# Substitutions in a nanobody against a bacterial synthase: a trial-by-trial account

The target was 2-C-methyl-D-erythritol 2,4-cyclodiphosphate synthase from Candidatus Tachikawaea gelatinosa.

Target sequence: MIRIGHGIDVHRLSKNKKLILGGVLVPFSKGCVAHSDGDVVLHSLMDALLGAASIGDIGTIFPNTNPIYKNINSRILLKIVFEKIKKIEFFVGNIDITILLERPKLRNYISKMCMNISEDLSCDIKKINIKATTTEELGFIGREEGIFCETNVLIFDKKYFKKK

Starting nanobody, numbered sequentially along the chain: QVQLQESGGGLVQAGGSLRLSCAVSGITINAPPMYWYRQAPGKQRELVAIITEDGTKFYADSAKGRFTISRDNTKNTVYLQMDNLKPEDTAVYYCNAYIKKKVYWGQGTQVTVSS

Backbone model:
């Protein structure tokens, strides 16, 4: 069985906050306003994986009313989601991530984001793609008021690629 | 009303094993998410292991491969099996639960691993 998943996450940008994307601290004057570390990349990825597995969304699995998840490193949450995927005997196929952000430029950080995701999901890095784009100074992205991330994933039943 | 009681700590030589227990009393629970933390002297409290409502388990890197979290719903008890213990595992171990939007902590149990 092959399943698709799709996830979206949006956060407000504010001064004097850290910008953490894909587990990477990106130097910038603004960062995400969130109860967690605000990692919009990992959050959209988790929603995509949970959607593909039909086991809910990040807010249901990790409610913000549970203080244990306050300021938690999103890579820990991602690893928990991966364990849930393994428990239903699926593996990750490929991952395609799009980040809408006016500034800063993300080129120098994308490779490390892919490495972090590859490690956390035990997934070949060649199966992970991350793209960044602006909105040409239009809307809340162009005004640097927020950041948007969208993730698509495939997951596969382990029996789909039988050995022997 | 809801109370968590850790037990099973003690002194053990390096390479040895201990099993910690966390008994939950005061409410019948539907397998709430449960957590093990530890705090060594002079260090910050750190997450050791998680067991979620559906039984999904997570281990911190320092515990992976040596520690096993498990749950017995008939006894309302969560366990932490600790094998191949090292002196750096010396800490007070705490269990924690999230029940009906509230967080509960146990009082902790001391684990001391001698060289």
């Amino acid at each position: 069985m092959i399943r698709i998943g799709h996830g979206i996450d949006v956060h407000r940008l504010s001064k004097n906050k850290k910008l953490i994307l894909g587990g990477v601290l990106v130097p910038f004057s603004k960062g995400c306003v969130a109860h967690s570390d605000g990692d919009v990349v990992l959050h959209s990825l988790m929603d995509a994986l949970l959607g593909a597995a039909s086991i809910g969304d990040i807010g249901t699995i990790f409610p913000n009313t549970n203080p244990i998840y306050k300021n938690i490193n999103s890579r820990i949450l991602l690893k928990i989601v991966f364990e849930k995927i393994k428990k239903i005997e699926f593996f990750v196929g490929n991952i395609d991530i799009t980040i809408l952000l006016e500034r800063p430029k993300l080129r120098n950080y994308i490779s490390k984001m892919c490495m972090n995701i590859s490690e956390d999901l035990s997934c070949d890095i060649k199966k992970i793609n991350i793209k960044a784009t602006t909105t040409e100074e239009l809307g809340f992205i162009g005004r640097e008021e927020g950041i948007f991330c969208e993730t698509n994933v495939l997951i596969f039943d382990k029996k789909y690629f039988k050995k022997k | 009303q809801v109370q968590l009681q850790e037990s099973g700590g003690g002194l053990v030589q390096a390479g040895g094993s201990l099993r910690l227990s966390c008994a939950v009393s005061g409410i019948t629970i539907n397998a709430p998410p449960m957590y093990w933390y530890r705090q060594a002297p002079g260090k910050q409290r750190e997450l050791v292991a998680i067991i979620t409502e559906d039984g999904t388990k997570f281990y911190a890197d320092s515990a992976k491969g040596r520690f096993t979290i498990s749950r017995d719903n008939t006894k309302n008890t969560v366990y932490l099996q600790m094998d191949n213990l090292k002196p750096e595992d010396t800490a007070v171990y705490y269990c924690n639960a999230y029940i009906k939007k509230k967080v509960y902590w146990g009082q902790g149990t001391q684990v001391t691993v001698s060289s």

The structures and the outcomes reported here were all computed; no experiment has yet tested any of these effects.

## Phenylalanine in place of Thr52

Trial 1 placed phenylalanine in place of Thr52, in CDR2 of the binder. The substitution was superior by the score, a plain predicted gain, and the variant became the reference. Thr52 had made only slight contact with the target's Ile80 and Lys84, whereas Phe52 lay firmly against both. A larger, nonpolar side chain probably suited Ile80 and the carbon chain of Lys84 better than a small polar one. The gain came despite two losses: the hydrogen bond from the backbone of binder Asp54 to target Lys87, and the contact of binder Phe58 with target Lys79.

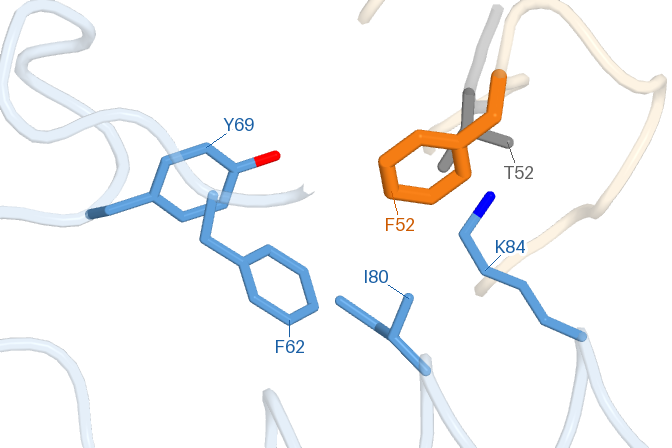
Close-up of phenylalanine in place of Thr52, with the old side chain in gray, the new one in orange and target residues Phe62, Tyr69, Ile80 and Lys84 in blue. Here and below, any dashes link polar atoms that lie close in one sampled model; the text goes by what most predictions agree on, which may be fewer bonds.

## Alanine in place of Thr56 and threonine in place of Lys57

Trial 2 combined two neighboring CDR2 substitutions, alanine in place of Thr56 and threonine in place of Lys57. Together they were expected to hurt badly, and the reference stayed as it was. In the reference, Thr56 rested against target Glu83 and Lys84, while Lys57 had a slight contact with Glu83. The model could not place the variant reliably on the target, so its new contacts cannot be read. Alanine is smaller than threonine, and the second change removed a positive charge near an acidic residue. Either might have contributed, and this trial could not separate them.

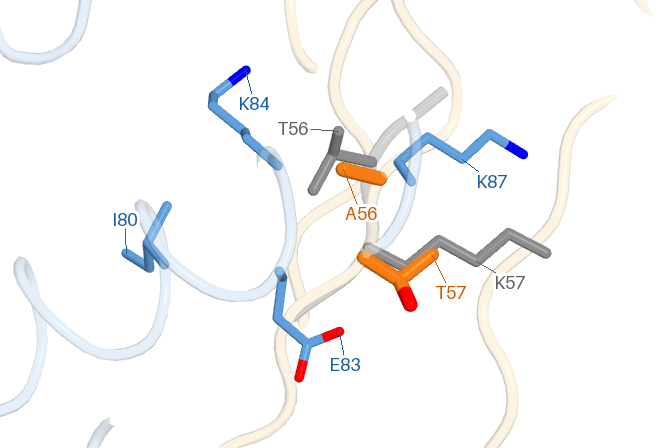
Close-up of alanine in place of Thr56 and threonine in place of Lys57, with target residues Ile80, Glu83, Lys84 and Lys87 drawn.

## Phenylalanine in place of Tyr35

Trial 3 placed phenylalanine in place of Tyr35 in CDR1, a change that removes a single hydroxyl group. Computed binding went up plainly, and the variant became the new reference. Tyr35 had formed hydrogen bonds with target Asn66 and Tyr69 and touched Ile68. Phe35 gave up both hydrogen bonds, kept Ile68 and added contact with the Tyr69 side chain. The hydroxyl may have cost more to bury than its hydrogen bonds returned. Nearby, binder Phe58 regained contact with Lys79, and Tyr98 gained contact with Pro67 and a hydrogen bond to the backbone of Thr65, in place of its earlier bond to that residue.

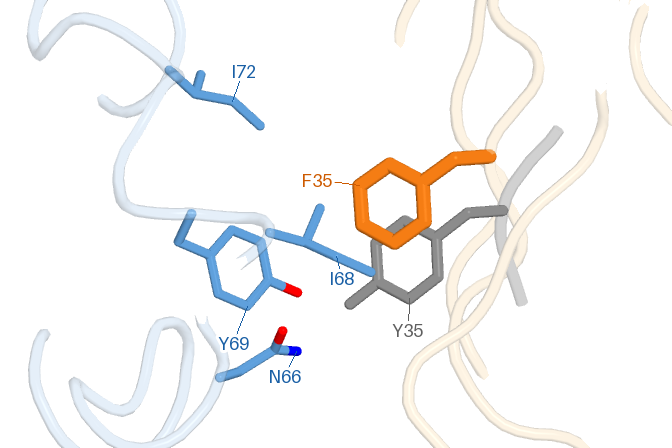
Close-up of phenylalanine in place of Tyr35, with target residues Asn66, Ile68, Tyr69 and Ile72 drawn.

## Histidine in place of Phe52 and leucine in place of Phe58

Trial 4 changed two CDR2 aromatics at once, with histidine in place of Phe52 and leucine in place of Phe58. The pair was far inferior by the score and was not carried forward. His52 formed hydrogen bonds with target Tyr69 and Lys84 but lost the contact with Ile80. Leu58 still met Lys79 and Ile80 but no longer reached Ile76. Other binder residues, Phe35, Leu47 and Ile50, picked up contacts with Ile72, Ile76 and Ile80, without rescuing the prediction. The likely cost was lost aromatic, nonpolar surface, though the two positions cannot be told apart here.

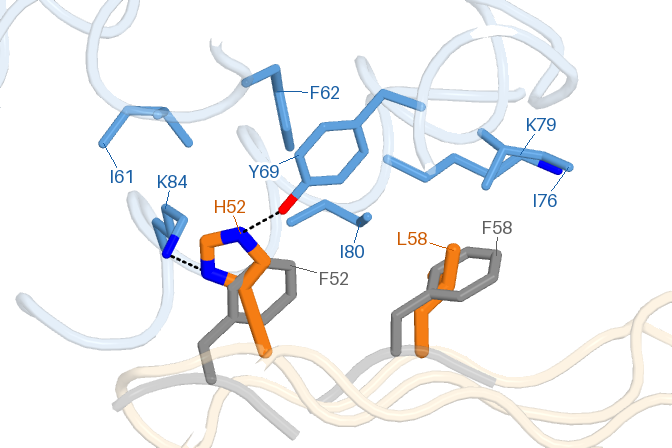
Close-up of histidine in place of Phe52 and leucine in place of Phe58, with target residues Ile61, Phe62, Tyr69, Ile76, Lys79, Ile80 and Lys84 drawn.

## Tyrosine in place of Phe35 and arginine in place of Gly55

Trial 5 restored tyrosine in place of Phe35 in CDR1 and added arginine in place of Gly55 in CDR2. The result was a plain predicted loss, so the reference was kept. Tyr35 recovered its hydrogen bonds with target Asn66 and Tyr69 and its contact with Ile68. Arg55, despite its length, had no more than the slight contact with Lys87 that Gly55 already had. Two positive charges near each other would not be expected to attract, but the loss cannot be assigned to either substitution from this trial.

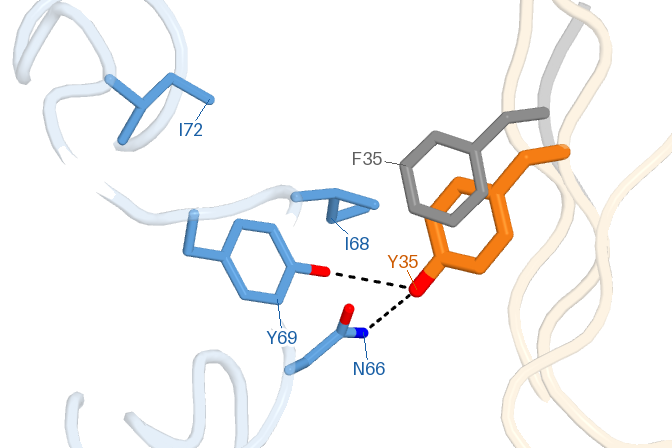
Close-up of tyrosine in place of Phe35, with target residues Asn66, Ile68, Tyr69 and Ile72 drawn.

## Glutamine in place of Asp54

Trial 6 placed glutamine in place of Asp54, in CDR2. Computed binding went down sharply, and the reference did not change. Asp54 had formed a salt bridge with target Lys84. Glutamine is polar but uncharged, so it cannot form one, and that is the probable reason for the drop. The variant had no reliably predicted placement, which leaves any replacement contacts unknown.

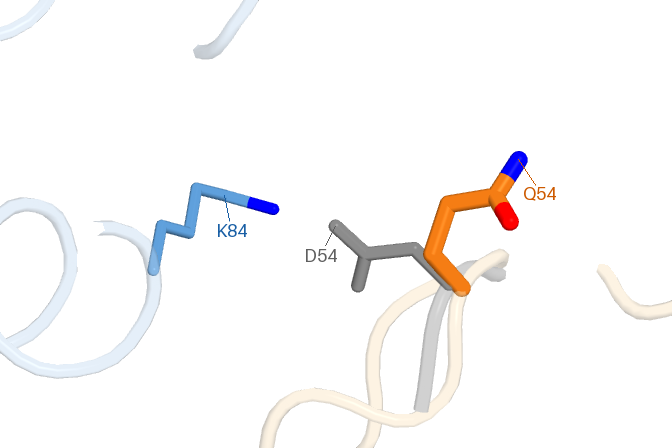
Close-up of glutamine in place of Asp54, with the variant laid onto the earlier design's pose and target residue Lys84 drawn.

## Phenylalanine in place of Ala97 and serine in place of Val103

Trial 7 made two CDR3 substitutions, phenylalanine in place of Ala97 and serine in place of Val103. Together they were inferior by the score, and neither was retained. Ala97 had brushed against target Ile68, but the much larger Phe97 made no lasting contact with the target. Val103 had sat against Pro67 and Ile68, while Ser103 kept only a slight contact with Pro67. A small polar side chain seems a poor match for those two nonpolar residues, although Phe97 may also have played a part.

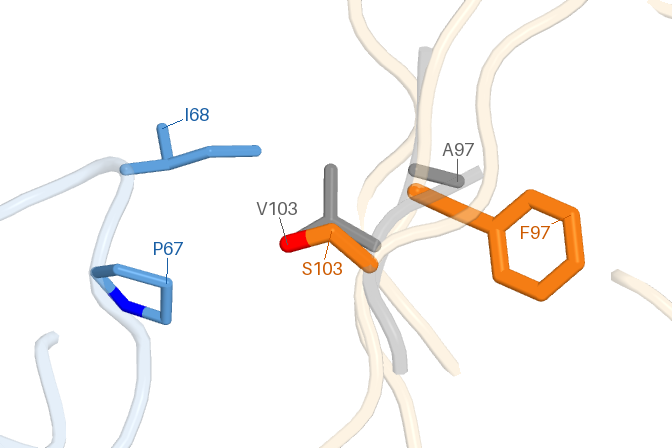
Close-up of serine in place of Val103 and phenylalanine in place of Ala97, with target residues Pro67 and Ile68 drawn.

## Phenylalanine in place of Tyr59

Trial 8 placed phenylalanine in place of Tyr59, at the end of CDR2. The score was essentially unchanged, and the reference was kept. Neither side chain made lasting contact with the target, which is consistent with the flat result. The one noted difference was elsewhere: binder Asp61 came close to target Glu119, a pairing of like charges that would not be expected to help.

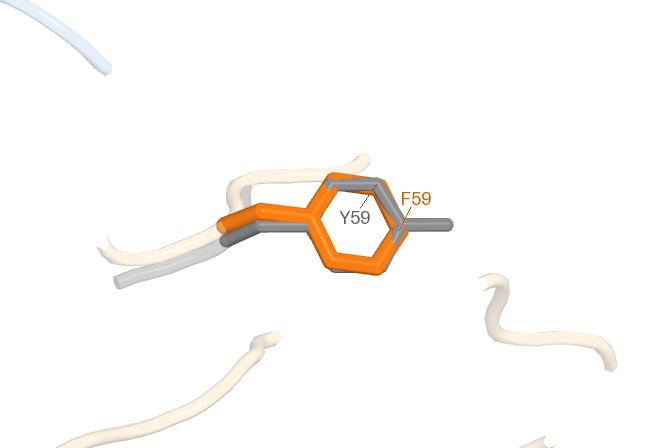
Close-up of phenylalanine in place of Tyr59, with no target residue close enough to be drawn.

## Glycine in place of Thr56

Trial 9 returned to position 56 in CDR2, this time with glycine in place of Thr56 alone. A large predicted loss followed, and the reference stood. Thr56's contacts with target Glu83 and Lys84 disappeared, leaving Gly56 with a slight touch on Lys87. Glycine has no side chain to fill that space, which probably explains much of the drop. Binder Asp61 gained a salt bridge with Lys79, but it also came close to the like-charged Glu119, and the new bridge did not make up the difference.

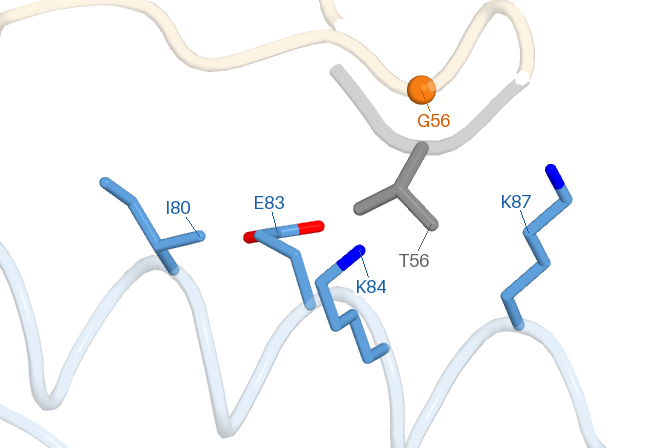
Close-up of glycine in place of Thr56, with target residues Ile80, Glu83, Lys84 and Lys87 drawn.

## Alanine in place of Val103

Trial 10 tested position 103 in CDR3 by itself, with alanine in place of Val103. It was expected to hurt, by a plain margin, and the reference remained. Val103 had touched target Pro67 and Ile68; Ala103 held no lasting contact with either. Alanine is nonpolar too, so the shortfall here was probably one of size.

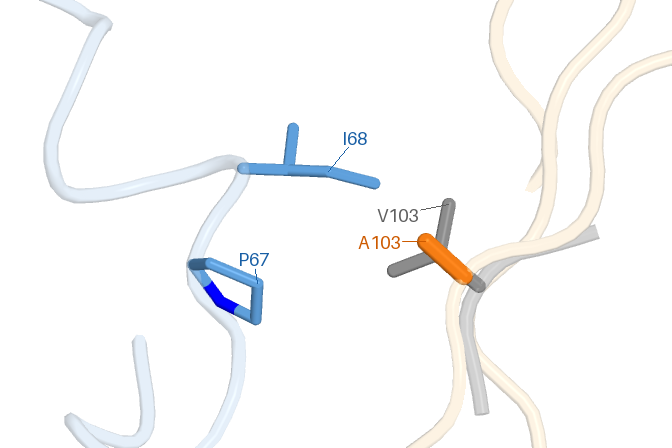
Close-up of alanine in place of Val103, with target residues Pro67 and Ile68 drawn.

## Tyrosine in place of Phe35 and tyrosine in place of Gly55

Trial 11 put tyrosine in place of Phe35 in CDR1 and tyrosine in place of Gly55 in CDR2. The pair was plainly inferior by the score and was set aside. Tyr35 touched target Ile68 and formed a hydrogen bond with Tyr69, but not with Asn66. Tyr55 had only a slight contact with Lys87, as Gly55 had. In CDR3, Val103 lost its contact with Ile68. The large side chain at position 55 thus gained no visible foothold, but its own effect remained mixed with that of Tyr35.

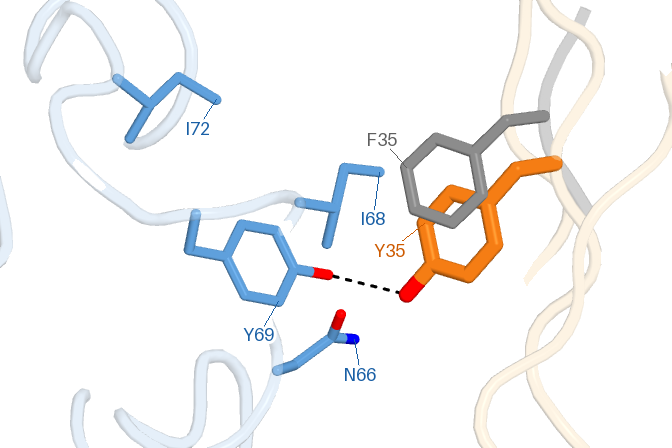
Close-up of tyrosine in place of Phe35, with target residues Asn66, Ile68, Tyr69 and Ile72 drawn.

## Histidine in place of Tyr98

Trial 12 placed histidine in place of Tyr98, in CDR3. Computed binding fell by a large margin, and the reference was unchanged. The Tyr98 side chain had formed a hydrogen bond to the backbone of target Thr65 and lain against Thr65, Asn66 and Pro67. His98 kept Thr65 and Asn66 but lost the hydrogen bond and the contact with Pro67. The smaller ring probably could not cover the same surface. Binder Val103 also lost its contact with Ile68.

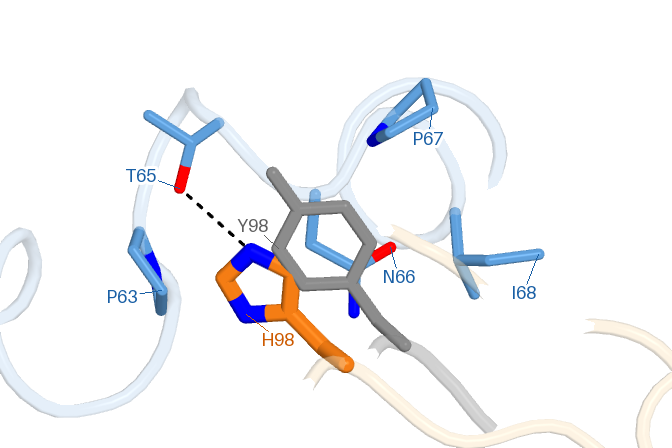
Close-up of histidine in place of Tyr98, with target residues Pro63, Thr65, Asn66, Pro67 and Ile68 drawn.

## Lysine in place of Tyr98

Trial 13 tried lysine in place of Tyr98 at the same CDR3 position. This was a plain predicted loss, and tyrosine stayed in the reference. Lys98 preserved the hydrogen bond to the backbone of target Thr65, added another to Thr65 and still touched Thr65 and Asn66. What it lost was Pro67. With the hydrogen bonding intact, the missing aromatic ring is the likelier cause.

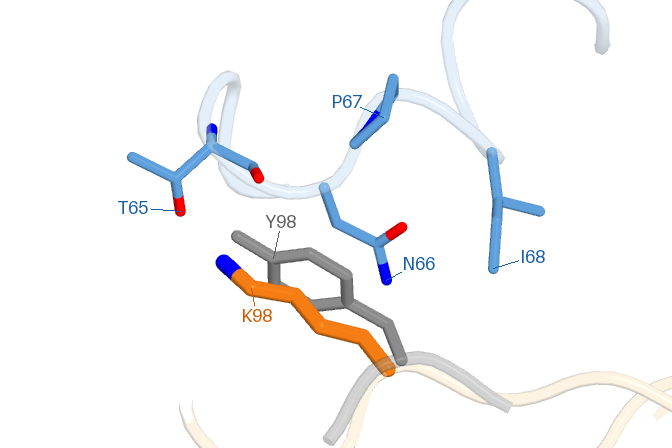
Close-up of lysine in place of Tyr98, with target residues Thr65, Asn66, Pro67 and Ile68 drawn.

## Phenylalanine in place of Tyr59 and leucine in place of Val103

Trial 14 joined phenylalanine in place of Tyr59 in CDR2 to leucine in place of Val103 in CDR3. The combination was superior by the score, a plain gain, and became the reference. Leu103 met the same target residues as Val103, Pro67 and Ile68. Phe59 again made no lasting contact, and it had changed little alone, so the larger nonpolar leucine is the likelier source of the gain, though it was not tested separately. Binder Phe35 also reached Ile72 and Asn96 reached Ile68, while Tyr98 lost its side-chain contact with Thr65. Asp61 again lay near the like-charged Glu119.

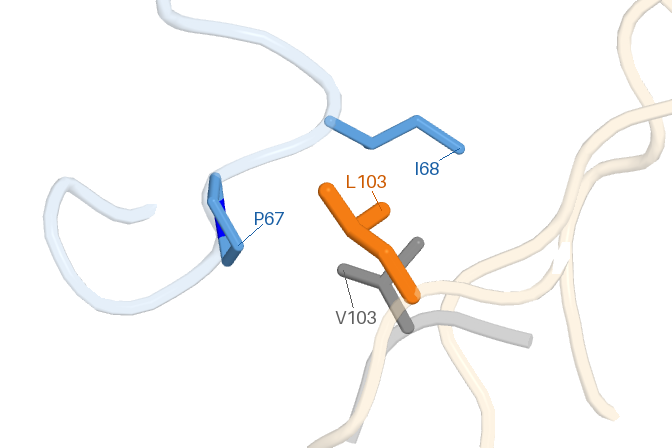
Close-up of leucine in place of Val103, with target residues Pro67 and Ile68 drawn.

## Tyrosine in place of Phe35

Trial 15 isolated tyrosine in place of Phe35, in CDR1 of the updated reference. It was expected to hurt, by a plain margin, and phenylalanine was kept. Tyr35 formed hydrogen bonds with target Asn66 and Tyr69 and touched Ile68, but the contact with Ile72 was gone. Binder Phe58 lost Lys79 and Asn96 lost Ile68. The result mirrored the earlier exchange at this position, and again suggests that the added hydroxyl costs more than its hydrogen bonds repay.

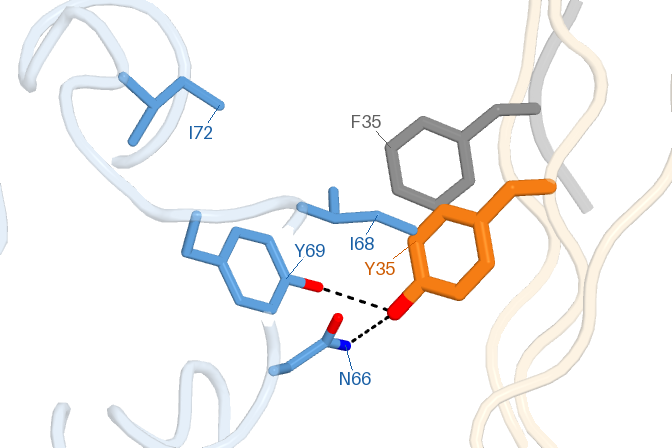
Close-up of tyrosine in place of Phe35, with target residues Asn66, Ile68, Tyr69 and Ile72 drawn.

## Serine in place of Asn30 and serine in place of Asp54

Trial 16 placed serine in place of Asn30 in CDR1 and serine in place of Asp54 in CDR2. Together they brought a large predicted loss, and the reference was retained. Asn30 had no lasting contact with the target, whereas Asp54 held the salt bridge with Lys84. Serine is uncharged and cannot replace that bridge, which makes position 54 the more likely cause. No reliable placement was predicted for the pair.

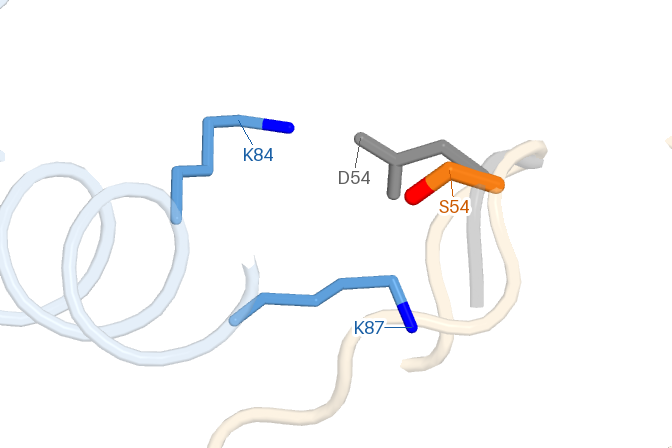
Close-up of serine in place of Asp54, with the variant laid onto the earlier design's pose and target residues Lys84 and Lys87 drawn.

## Arginine in place of Phe58

Trial 17 placed arginine in place of Phe58, in CDR2. The variant was far inferior by the score and was not carried forward. Phe58 had lain against target Ile76, Lys79 and Ile80. Arginine would bring a positive charge to a nonpolar patch that also contains a lysine, a likely reason for the drop. The model gave no dependable placement from which new contacts could be read.

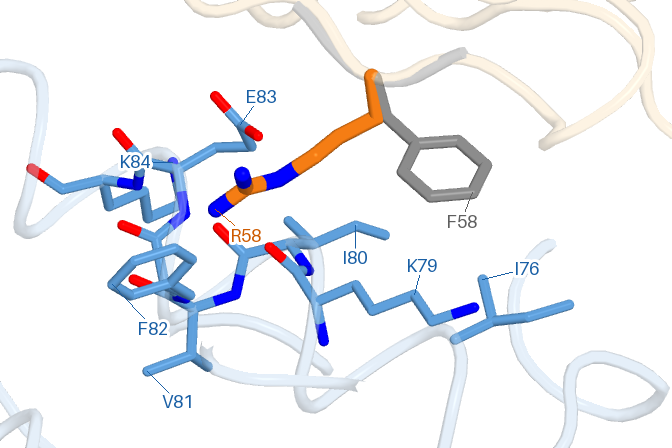
Close-up of arginine in place of Phe58, with the variant laid onto the earlier design's pose and target residues Ile76, Lys79, Ile80, Val81, Phe82, Glu83 and Lys84 drawn.

## Isoleucine in place of Pro33

Trial 18 placed isoleucine in place of Pro33, in CDR1. Computed binding dropped by a large margin, and the reference was left in place. Both side chains had only a slight contact with target Tyr69. Elsewhere, binder Phe35 lost Ile72, and Tyr98 exchanged its hydrogen bond to the backbone of Thr65 for another bond to that residue. Binder Tyr37 and Phe52 gained contacts with Ile68 and Lys84. These mixed shifts do not explain so large a loss.

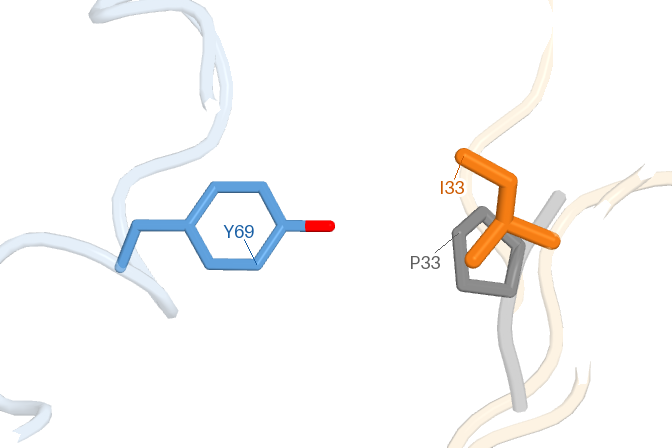
Close-up of isoleucine in place of Pro33, with target residue Tyr69 drawn.

## The overall best design

The best design was the variant from trial 14, carrying Phe35, Phe52, Phe59 and Leu103. It was far superior to the starting nanobody by the score, and its interface was predicted with confidence.

Final nanobody sequence: QVQLQESGGGLVQAGGSLRLSCAVSGITINAPPMFWYRQAPGKQRELVAIIFEDGTKFFADSAKGRFTISRDNTKNTVYLQMDNLKPEDTAVYYCNAYIKKKLYWGQGTQVTVSS

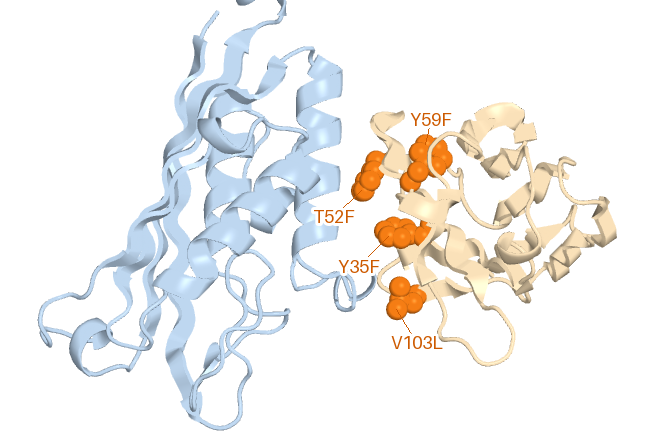
The whole final complex, with the target in pale blue, the binder in pale orange and the side chains that differ from the start shown as orange spheres.

## What this target wants from a binder

The predictions favor a largely nonpolar binding surface anchored by one well-placed negative charge. At position 35, phenylalanine was preferred to tyrosine in both directions of exchange, against target Ile68 and Tyr69. At position 52, phenylalanine outscored threonine beside Ile80 and Lys84; histidine there was tested only alongside a change at 58. Position 58 favors phenylalanine over Ile76, Lys79 and Ile80, and arginine is best avoided.

Position 54 calls for aspartate, to pair with Lys84; neither uncharged replacement was tolerated in the predictions, although serine came with a second change. Position 56 favors threonine against Glu83 and Lys84, since glycine alone brought a large loss. Position 98 favors tyrosine, which combines a hydrogen bond to the backbone of Thr65 with contact on Pro67. A hydrogen bond without the ring was not enough.

Position 103 wants a nonpolar side chain of some size against Pro67 and Ile68: alanine fell short, and leucine is probably better than valine. Pro33 is best kept, for reasons the contacts leave open. Position 59 appears neutral. Large side chains at position 55 found no useful contact, but they were tested only together with the unfavorable Tyr35, so their own effect is unresolved.